Notebook on a 90-residue minibinder for bacterial dihydrofolate reductase

The target is dihydrofolate reductase from bacteria, an enzyme that makes tetrahydrofolate. The binding effects given here, like the structures, are computed predictions; none has been measured.

Target sequence: MNLIVNADKNWGIGRENQLLVHIPNDMKMFRQTTTGKVVVMGRKTLESFPNGMPLPKRTNIVLTTDQDYDGRGAIVVHSEDELFEELKQYADEDIFIIGGESIYRMMLPYCDTAYVTRLDYAYDADTYFPDLDARKEWEIVKESEEQTYFDLEYVFLKYQRRNDD

Starting design: EEEEAEEEEEEADEILIRIFEAIMAFLYNRFQKKYPKEYGNPKKRLTFPQFQEKYMGEPVYKFIWYIYWFLLELLAELVEEEEEEEEEEE

Predicted structure:
Amino acid sequence: MNLIVNADKNWGIGRENQLLVHIPNDMKMFRQTTTGKVVVMGRKTLESFPNGMPLPKRTNIVLTTDQDYDGRGAIVVHSEDELFEELKQYADEDIFIIGGESIYRMMLPYCDTAYVTRLDYAYDADTYFPDLDARKEWEIVKESEEQTYFDLEYVFLKYQRRNDD
Amino acid sequence: EEEEAEEEEEEADEILIRIFEAIMAFLYNRFQKKYPKEYGNPKKRLTFPQFQEKYMGEPVYKFIWYIYWFLLELLAELVEEEEEEEEEEE
Repeated sequence: MNLIVNADKNWGIGRENQLLVHIPNDMKMFRQTTTGKVVVMGRKTLESFPNGMPLPKRTNIVLTTDQDYDGRGAIVVHSEDELFEELKQYADEDIFIIGGESIYRMMLPYCDTAYVTRLDYAYDADTYFPDLDARKEWEIVKESEEQTYFDLEYVFLKYQRRNDD
Repeated sequence: EEEEAEEEEEEADEILIRIFEAIMAFLYNRFQKKYPKEYGNPKKRLTFPQFQEKYMGEPVYKFIWYIYWFLLELLAELVEEEEEEEEEEE
């Protein structure tokens, strides 16, 4: 399975249930990467989308403990066991974990690839992605040329889990 | 055929991004002019990330971002629908 995340210098990913920054080229990359795929998210992430609607051209899966939650066309699962049962029908390489913090932490042990947009700035974040650079099992296997959005610098990174075991 | 559709989507995406960036540049420059105490000293002017951090919560900023995101997703849908119609008719 894959993760896809936009993270600042300190692995910050959000503040007050919103992204730290809106980069149009990063959203384009996200759409291109996930179109035709399966996206797995928490309730707050779905509610952050335009009109709170599932992303078009993708299978949207929402994990929430709310048994009565209306996913508005998304597949709703209510436990980790239910989530993995639903995921059995999809190819592993087509599954993308898209947040937020609790979903990233829950799913990280089951992922072998992470697409990280890494910002060269430190925001005042209150939610974080696990520091992959502090984890020996993760390594950078691809790095884009430097990207610029006004005076914000960033890169697209691809991490993969080592096969050292 | 499919390559031409992908090139048209890429060109449309780039136009949409340029429009969004022009709007953000306009808002950023107007923000600097509205707060002359902070902008009266060029060394203390906000960077664009600092501007976003202060103003991403503003209704007009959120509205412009959601329009951009909605249109980005809509362009992808329109290209797919055209490809499906051509395949089904022939």

The starting design is modelled as three helices against the target. Helix 1 places Glu9, Glu10, Asp13 and Glu14 near the target's Lys28 and Arg31, with Glu21, Met24 and Ala25 further along, by the target's Tyr149 and Phe150. Helix 2 sets Phe48 against Tyr149 and Phe150, and Pro49 among Tyr121, Tyr123 and Leu152. Helix 3 runs Trp65, Tyr68, Trp69 and Leu72 over a largely nonpolar patch around the target's Pro24, Met27, Phe49 and Pro50, then puts Glu73, Glu77 and Glu80 near Arg58 and Lys57. Each round tests several mutations together on the reference, the best design so far.

Round 1. Upon Met24→Leu/Tyr68→Ala/Trp69→Met, the complex with the target is predicted to form far less readily, so the starting design remains the reference. There, Met24 touches the target's Phe150, Tyr68 lies against Pro24 and Met27 and hydrogen-bonds to the backbone of Pro24, and Trp69 covers Met27, Phe49, Pro50 and Leu55. The variant has no reliably placed complex, so its new contacts can't be read. Losing two large aromatic side chains from helix 3 may be part of the cause.

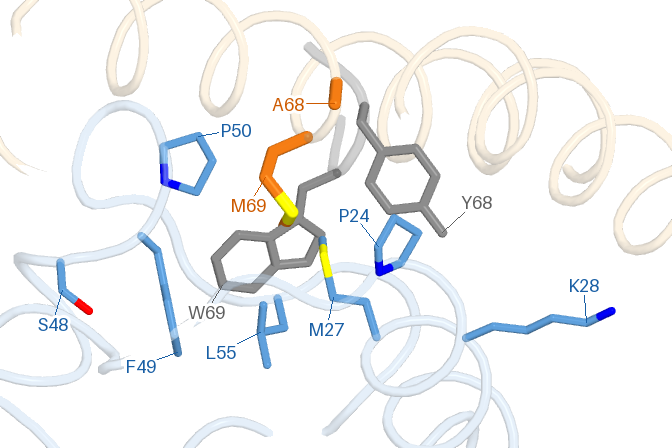
Close-up of Trp69→Met and Tyr68→Ala, old side chains gray, new ones orange, and target residues including Pro24, Met27, Phe49 and Pro50 blue. Throughout, dashed lines are the polar contacts of just the one model drawn; the discussion ignores those that don't recur across predictions.

Round 2. Per the model, Pro42→Gly/Gln52→Glu/Glu53→Gln probably boosts affinity for the target, and this variant becomes the reference. Residue 42, in a loop, has no steady contact before or after. Glu52 keeps the hydrogen bond to the backbone of the target's His22 and adds contact with Val21. Gln53 still touches Tyr123 but gives up a hydrogen bond to the backbone of Asp124. Moving a negative charge away from acidic Asp124 may help, though the three mutations aren't separated.

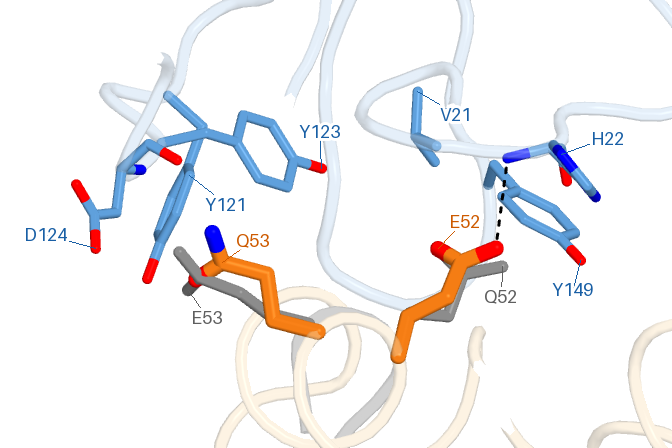
Close-up of Gln52→Glu and Glu53→Gln, with target residues including Val21, His22, Tyr123 and Asp124.

Round 3. Following Glu10→Tyr/Tyr68→Leu/Glu80→Thr, the target is expected to be bound much worse than by the reference, which stays. Glu10's salt bridge with the target's Lys28 gives way to a faint contact from Tyr10, and Glu80's salt bridge with Lys57 disappears. Leu68 still rests against Pro24 and Met27 but has lost the hydrogen bond to Pro24's backbone. Replacing two acids that face lysines with uncharged side chains plausibly hurts.

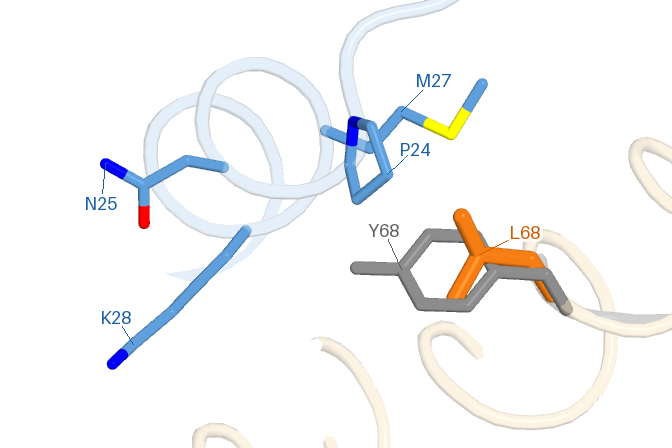
Close-up of Tyr68→Leu, with the target's Pro24, Asn25, Met27 and Lys28.

Round 4. For the Glu9→Ile/Glu14→Gln/Phe48→Tyr/Glu80→Leu variant, binding to the target probably improves, and it is carried forward as the reference. Tyr48 keeps Phe48's contacts with the target's Tyr149 and Phe150, and its backbone hydrogen bond to Asp151, while adding a hydrogen bond to Tyr149. That extra bond is a plausible gain. Elsewhere the contacts look poorer: Ile9 loses a salt bridge with Arg31, Leu80 loses one with Lys57, and Gln14 makes only a faint contact with Lys28. They don't explain the whole result.

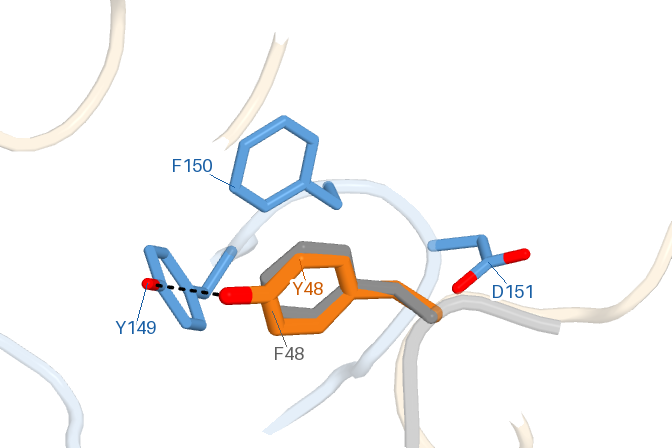
Close-up of Phe48→Tyr, with the target's Tyr149, Phe150 and Asp151.

Round 5. Upon Gln53→Trp/Tyr68→Ile/Leu72→Tyr, the complex with the target is predicted to form far less readily; the reference is unchanged. Trp53 actually gains neighbours, reaching the target's Arg15, Leu20, Tyr123 and Asp124. On helix 3, however, Ile68 has no steady contact, and Tyr72 keeps only faint ones with Pro24 and Arg31, where Leu72 had touched Met27, Lys28 and Arg31. The larger Tyr may fit poorly in the space that Leu occupies.

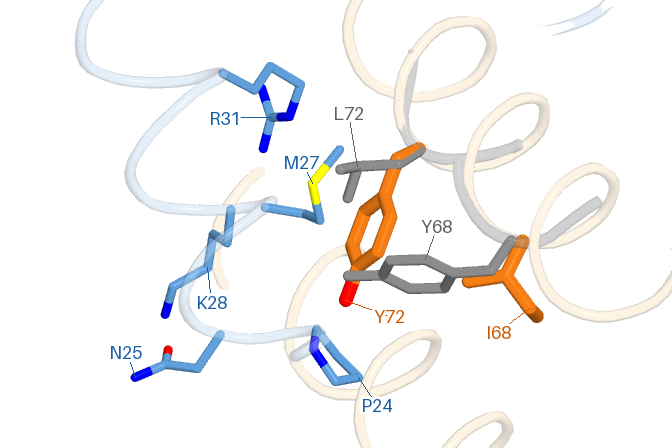
Close-up of Leu72→Tyr and Tyr68→Ile, with target residues including Pro24, Met27, Lys28 and Arg31.

Round 6. Per the model, Trp65→Glu/Leu72→Met/Glu77→Gly probably lowers affinity for the target by a wide margin, so the reference stands. Trp65 spans the target's His22, Ile23, Pro24 and Met27; Glu65 keeps only His22, now with a hydrogen bond. Met72 holds on to Met27 but loses Lys28, Arg31 and the backbone hydrogen bond to Arg31. Gly77 leaves little contact with Lys57. A charged Glu is probably a poor stand-in for Trp beside nonpolar Pro24 and Met27.

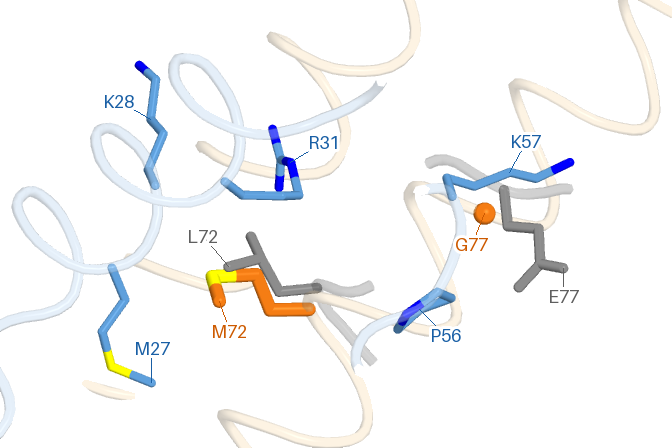
Close-up of Leu72→Met and Glu77→Gly, with target residues including Met27, Arg31, Pro56 and Lys57.

Round 7. Following Glu21→Asp/Gln53→Leu/Glu84→Asp, the target is expected to be bound worse than by the reference, which is kept. Glu21 rests against the target's Pro24 and Tyr149, whereas Asp21 makes only faint contacts there and with Phe150. Leu53 still touches Tyr123, and Asp84 loses a weak contact with Lys57. Asp is one carbon shorter than Glu, which may explain the looser fit at position 21.

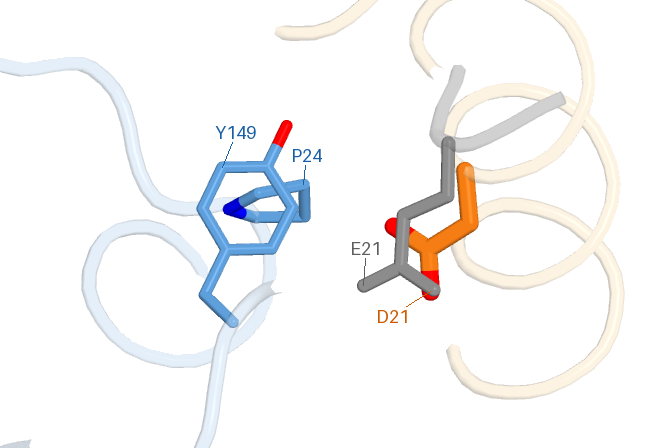
Close-up of Glu21→Asp, with the target's Pro24 and Tyr149.

Round 8. For the Glu21→Lys/Glu52→Gln/Tyr68→Val variant, binding to the target probably deteriorates sharply, and the reference stays in place. Lys21 keeps the target's Tyr149 but not Pro24. Gln52 preserves both the contact with Val21 and the hydrogen bond to His22's backbone. Val68 loses everything Tyr68 had at Pro24 and Met27, and Leu72 no longer touches Lys28 or Arg31. Val is likely too small to replace Tyr here.

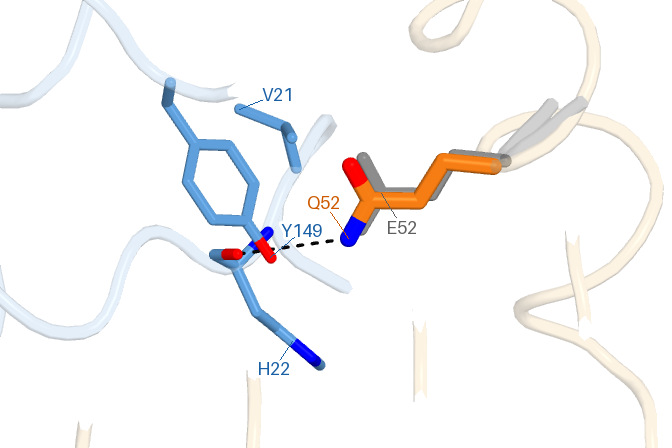
Close-up of Glu52→Gln, with the target's Val21, His22 and Tyr149.

Round 9. Upon Ile9→Glu/Gln50→Ile/Gln53→Leu, the complex with the target is predicted to form far less readily, and the reference holds. Glu9 regains the salt bridge with the target's Arg31, Ile50 grazes Tyr121 just as Gln50 did, and Leu53 keeps its contact with Tyr123. Met56 no longer touches Leu20. These small changes don't account for so large a drop.

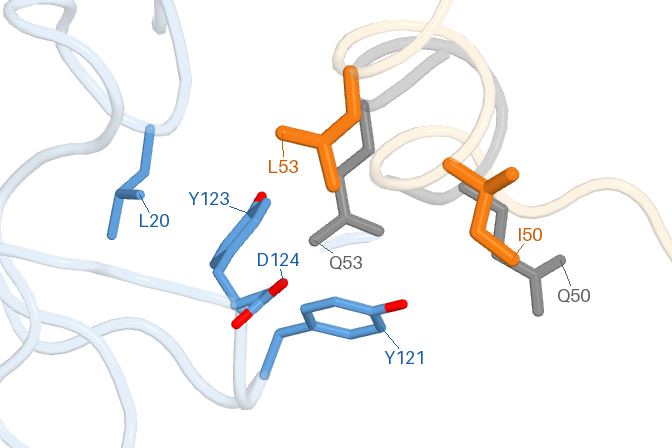
Close-up of Gln53→Leu and Gln50→Ile, with the target's Leu20, Tyr121, Tyr123 and Asp124.

Round 10. Per the model, Tyr66→Met/Phe70→Tyr/Glu77→Ala probably boosts affinity for the target, and the variant becomes the new reference. Tyr66's hydrogen bond to the backbone of the target's Ser48 is gone, but Met66 lies against Phe49 and Pro50. Tyr70 turns a faint contact with Pro50 into a steady one, and Ala77 retains contact with Lys57. Nonpolar Met probably suits nonpolar Phe49 and Pro50, although no variant isolates its share.

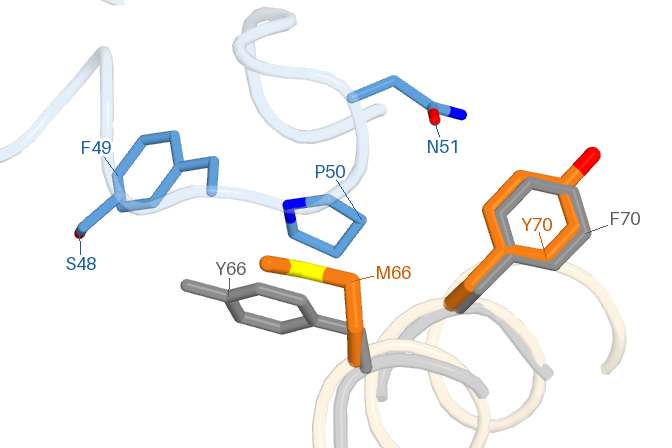
Close-up of Tyr66→Met and Phe70→Tyr, with the target's Ser48, Phe49, Pro50 and Asn51.

Round 11. Following Phe20→Tyr/Ala25→Gly/Tyr68→Phe, the target is expected to be bound about as well as by the reference, which isn't replaced. Tyr20 gains contact with the target's Pro24, while Gly25 has only a weak hold on Phe150. Phe68 still touches Pro24 but loses Met27 and the hydrogen bond to Pro24's backbone. The gains and losses may roughly cancel; Phe at least preserves the aromatic ring.

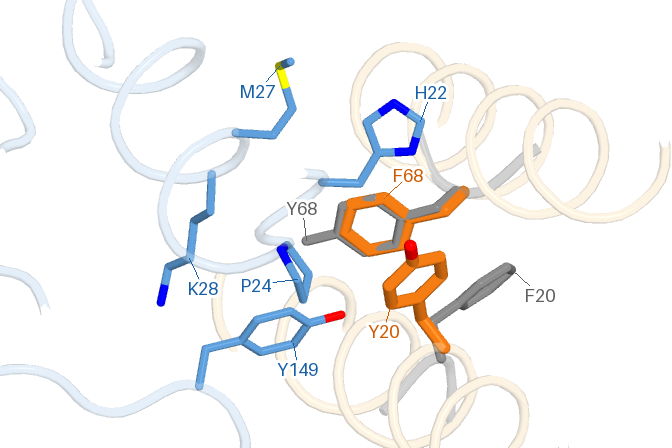
Close-up of Tyr68→Phe and Phe20→Tyr, with target residues including Pro24, Met27, Lys28 and Tyr149.

Round 12. For the Ile9→His/Ala25→Ser/Tyr48→Phe/Tyr68→His variant, binding to the target probably deteriorates sharply, so the reference carries on. Phe48 keeps its contacts with the target's Tyr149 and Phe150 and the backbone hydrogen bond to Asp151, but loses the hydrogen bond to Tyr149. His68 still touches Pro24 and Met27 without Tyr68's hydrogen bond, and Ser25 stays against Phe150. Losing polar partners at positions 48 and 68 may contribute.

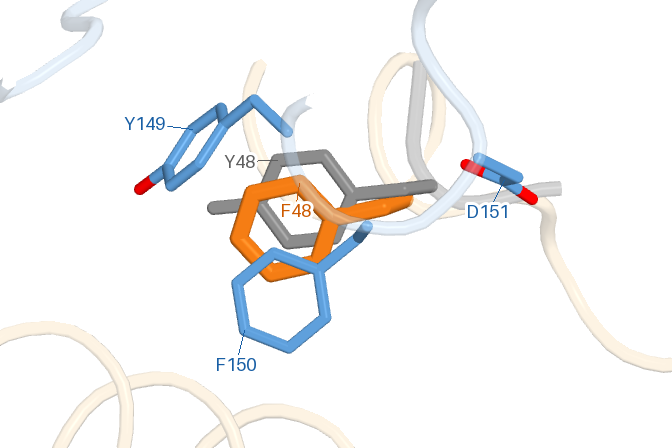
Close-up of Tyr48→Phe, with the target's Tyr149, Phe150 and Asp151.

Round 13. Upon Glu52→Asp/Tyr61→Met/Leu80→Met, the complex with the target is predicted to form far less readily; the reference remains. Asp52 only grazes the target's Val21 and His22, losing Glu52's hydrogen bond to His22's backbone. Met61 has no steady contact, where Tyr61 touches and hydrogen-bonds to His22. Met80 keeps Lys57 and adds Thr35. The shorter Asp and the nonpolar Met61 probably both weaken the hold on His22.

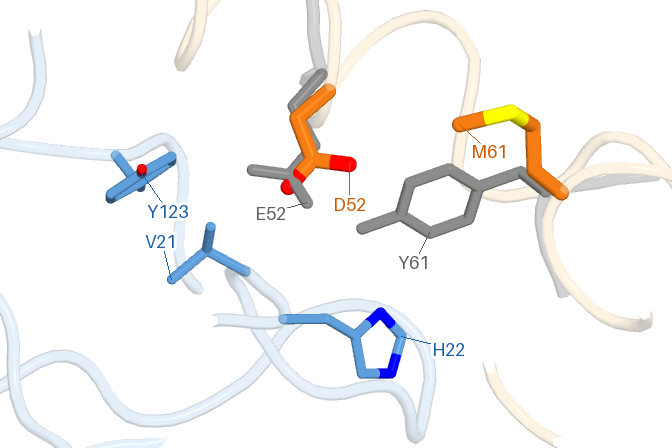
Close-up of Glu52→Asp and Tyr61→Met, with the target's Val21, His22 and Tyr123.

Round 14. Per the model, Glu52→Lys/Tyr61→Glu/Tyr68→Phe probably lowers affinity for the target, and the reference is retained. Lys52 still touches the target's Val21 but drops the hydrogen bond to His22's backbone, and Glu61 only grazes His22. Phe68 keeps Pro24 alone, as in round 11, where its variant came out level. Suspicion therefore falls more on the weakened grip at His22, though the mutations aren't separated.

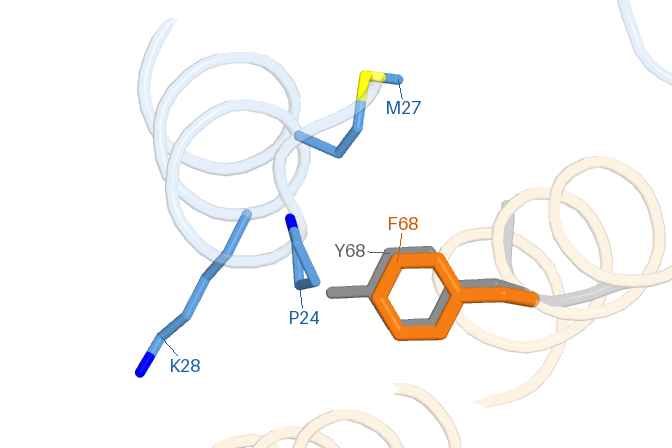
Close-up of Tyr68→Phe, with the target's Pro24, Met27 and Lys28.

Round 15. Following Asp13→Arg/Glu21→Met/Thr47→Ile/Glu73→Ser, the target is expected to be bound much worse than by the reference, which stays. In the reference, Asp13 forms a salt bridge with the target's Arg31, Glu21 touches Tyr149, Thr47 grazes Asp151, and Glu73 forms a salt bridge with Arg58. The model can't place the variant dependably, so its contacts remain unknown. Arg13 would bring positive charge towards Lys28 and Arg31, a likely source of repulsion.

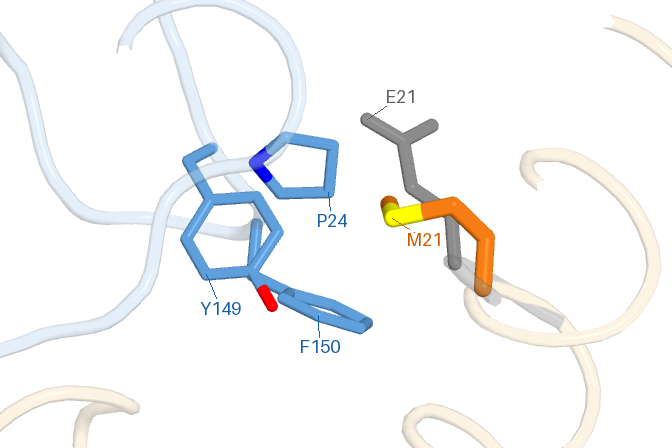
Close-up of Glu21→Met, with the target's Pro24, Tyr149 and Phe150.

Round 16. For the Met24→Leu/Glu52→Gln/Trp69→Tyr variant, binding to the target probably deteriorates sharply, and the reference is kept. Leu24 holds the target's Phe150 and adds Tyr149. Gln52 keeps Val21 but loses the hydrogen bond to His22's backbone. Tyr69 touches Pro50 and Leu55 but no longer Met27 or Phe49. Tyr is smaller than Trp, which may explain the reduced coverage.

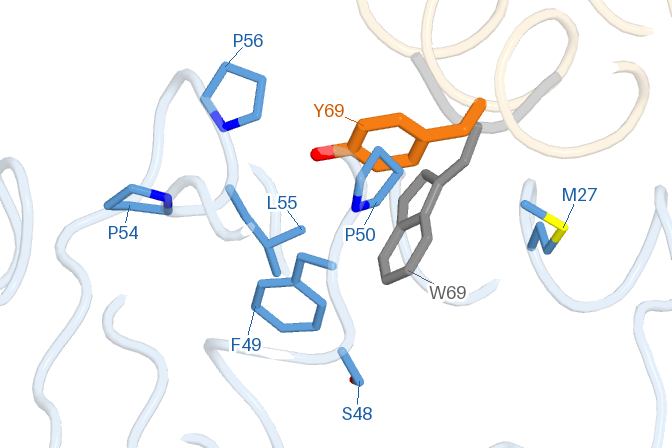
Close-up of Trp69→Tyr, with target residues including Met27, Phe49, Pro50 and Leu55.

The overall best is the variant from round 10, predicted to bind far better than the starting design. It combines the mutations of rounds 2, 4 and 10.

Final design: EEEEAEEEIEEADQILIRIFEAIMAFLYNRFQKKYPKEYGNGKKRLTYPQFEQKYMGEPVYKFIWMIYWYLLELLAALVLEEEEEEEEEE

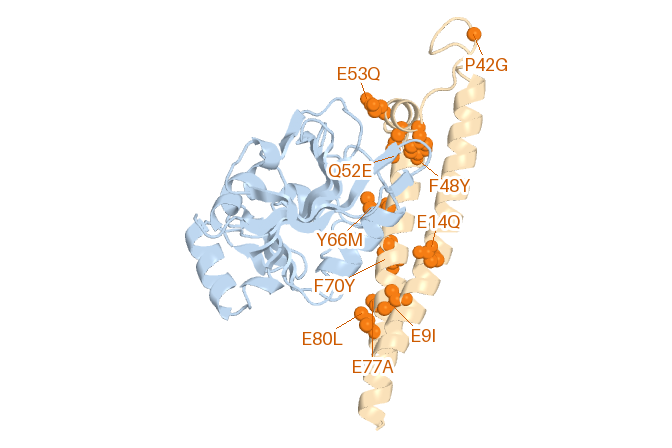
The whole final complex, target pale blue and binder pale orange, with the side chains that differ from the start as orange spheres.

What the predictions favor for this target is a broad nonpolar and aromatic surface on helix 3, framed by well-placed acids. Trp65 and Trp69 cover the region from His22 to Leu55, and every replacement tried at either position came in a much weaker variant. At position 68 an aromatic ring seems to matter: Phe appears in one level variant and one weaker one, while Ala, Leu, Ile, Val and His appear only in much weaker ones. Leu72 is best left alone, as neither Tyr nor Met kept its contacts. Met66 and Tyr70 suit Phe49 and Pro50.

On helix 2, Tyr48 serves Tyr149 and Phe150, Glu52 reaches His22's backbone, and Gln53 sits by Tyr123. On helix 3, Tyr61 also holds His22. Acids at positions 10, 13 and 73 face Lys28, Arg31 and Arg58, and positive charge at position 13 is best avoided. Yet more acid isn't always better: the favored design has Ile9, Ala77 and Leu80 where the start had Glu. Glu21 is worth keeping, since Asp, Lys and Met there all came in weaker variants.

Most of these lessons rest on mutations made together, so the part played by any single residue remains uncertain.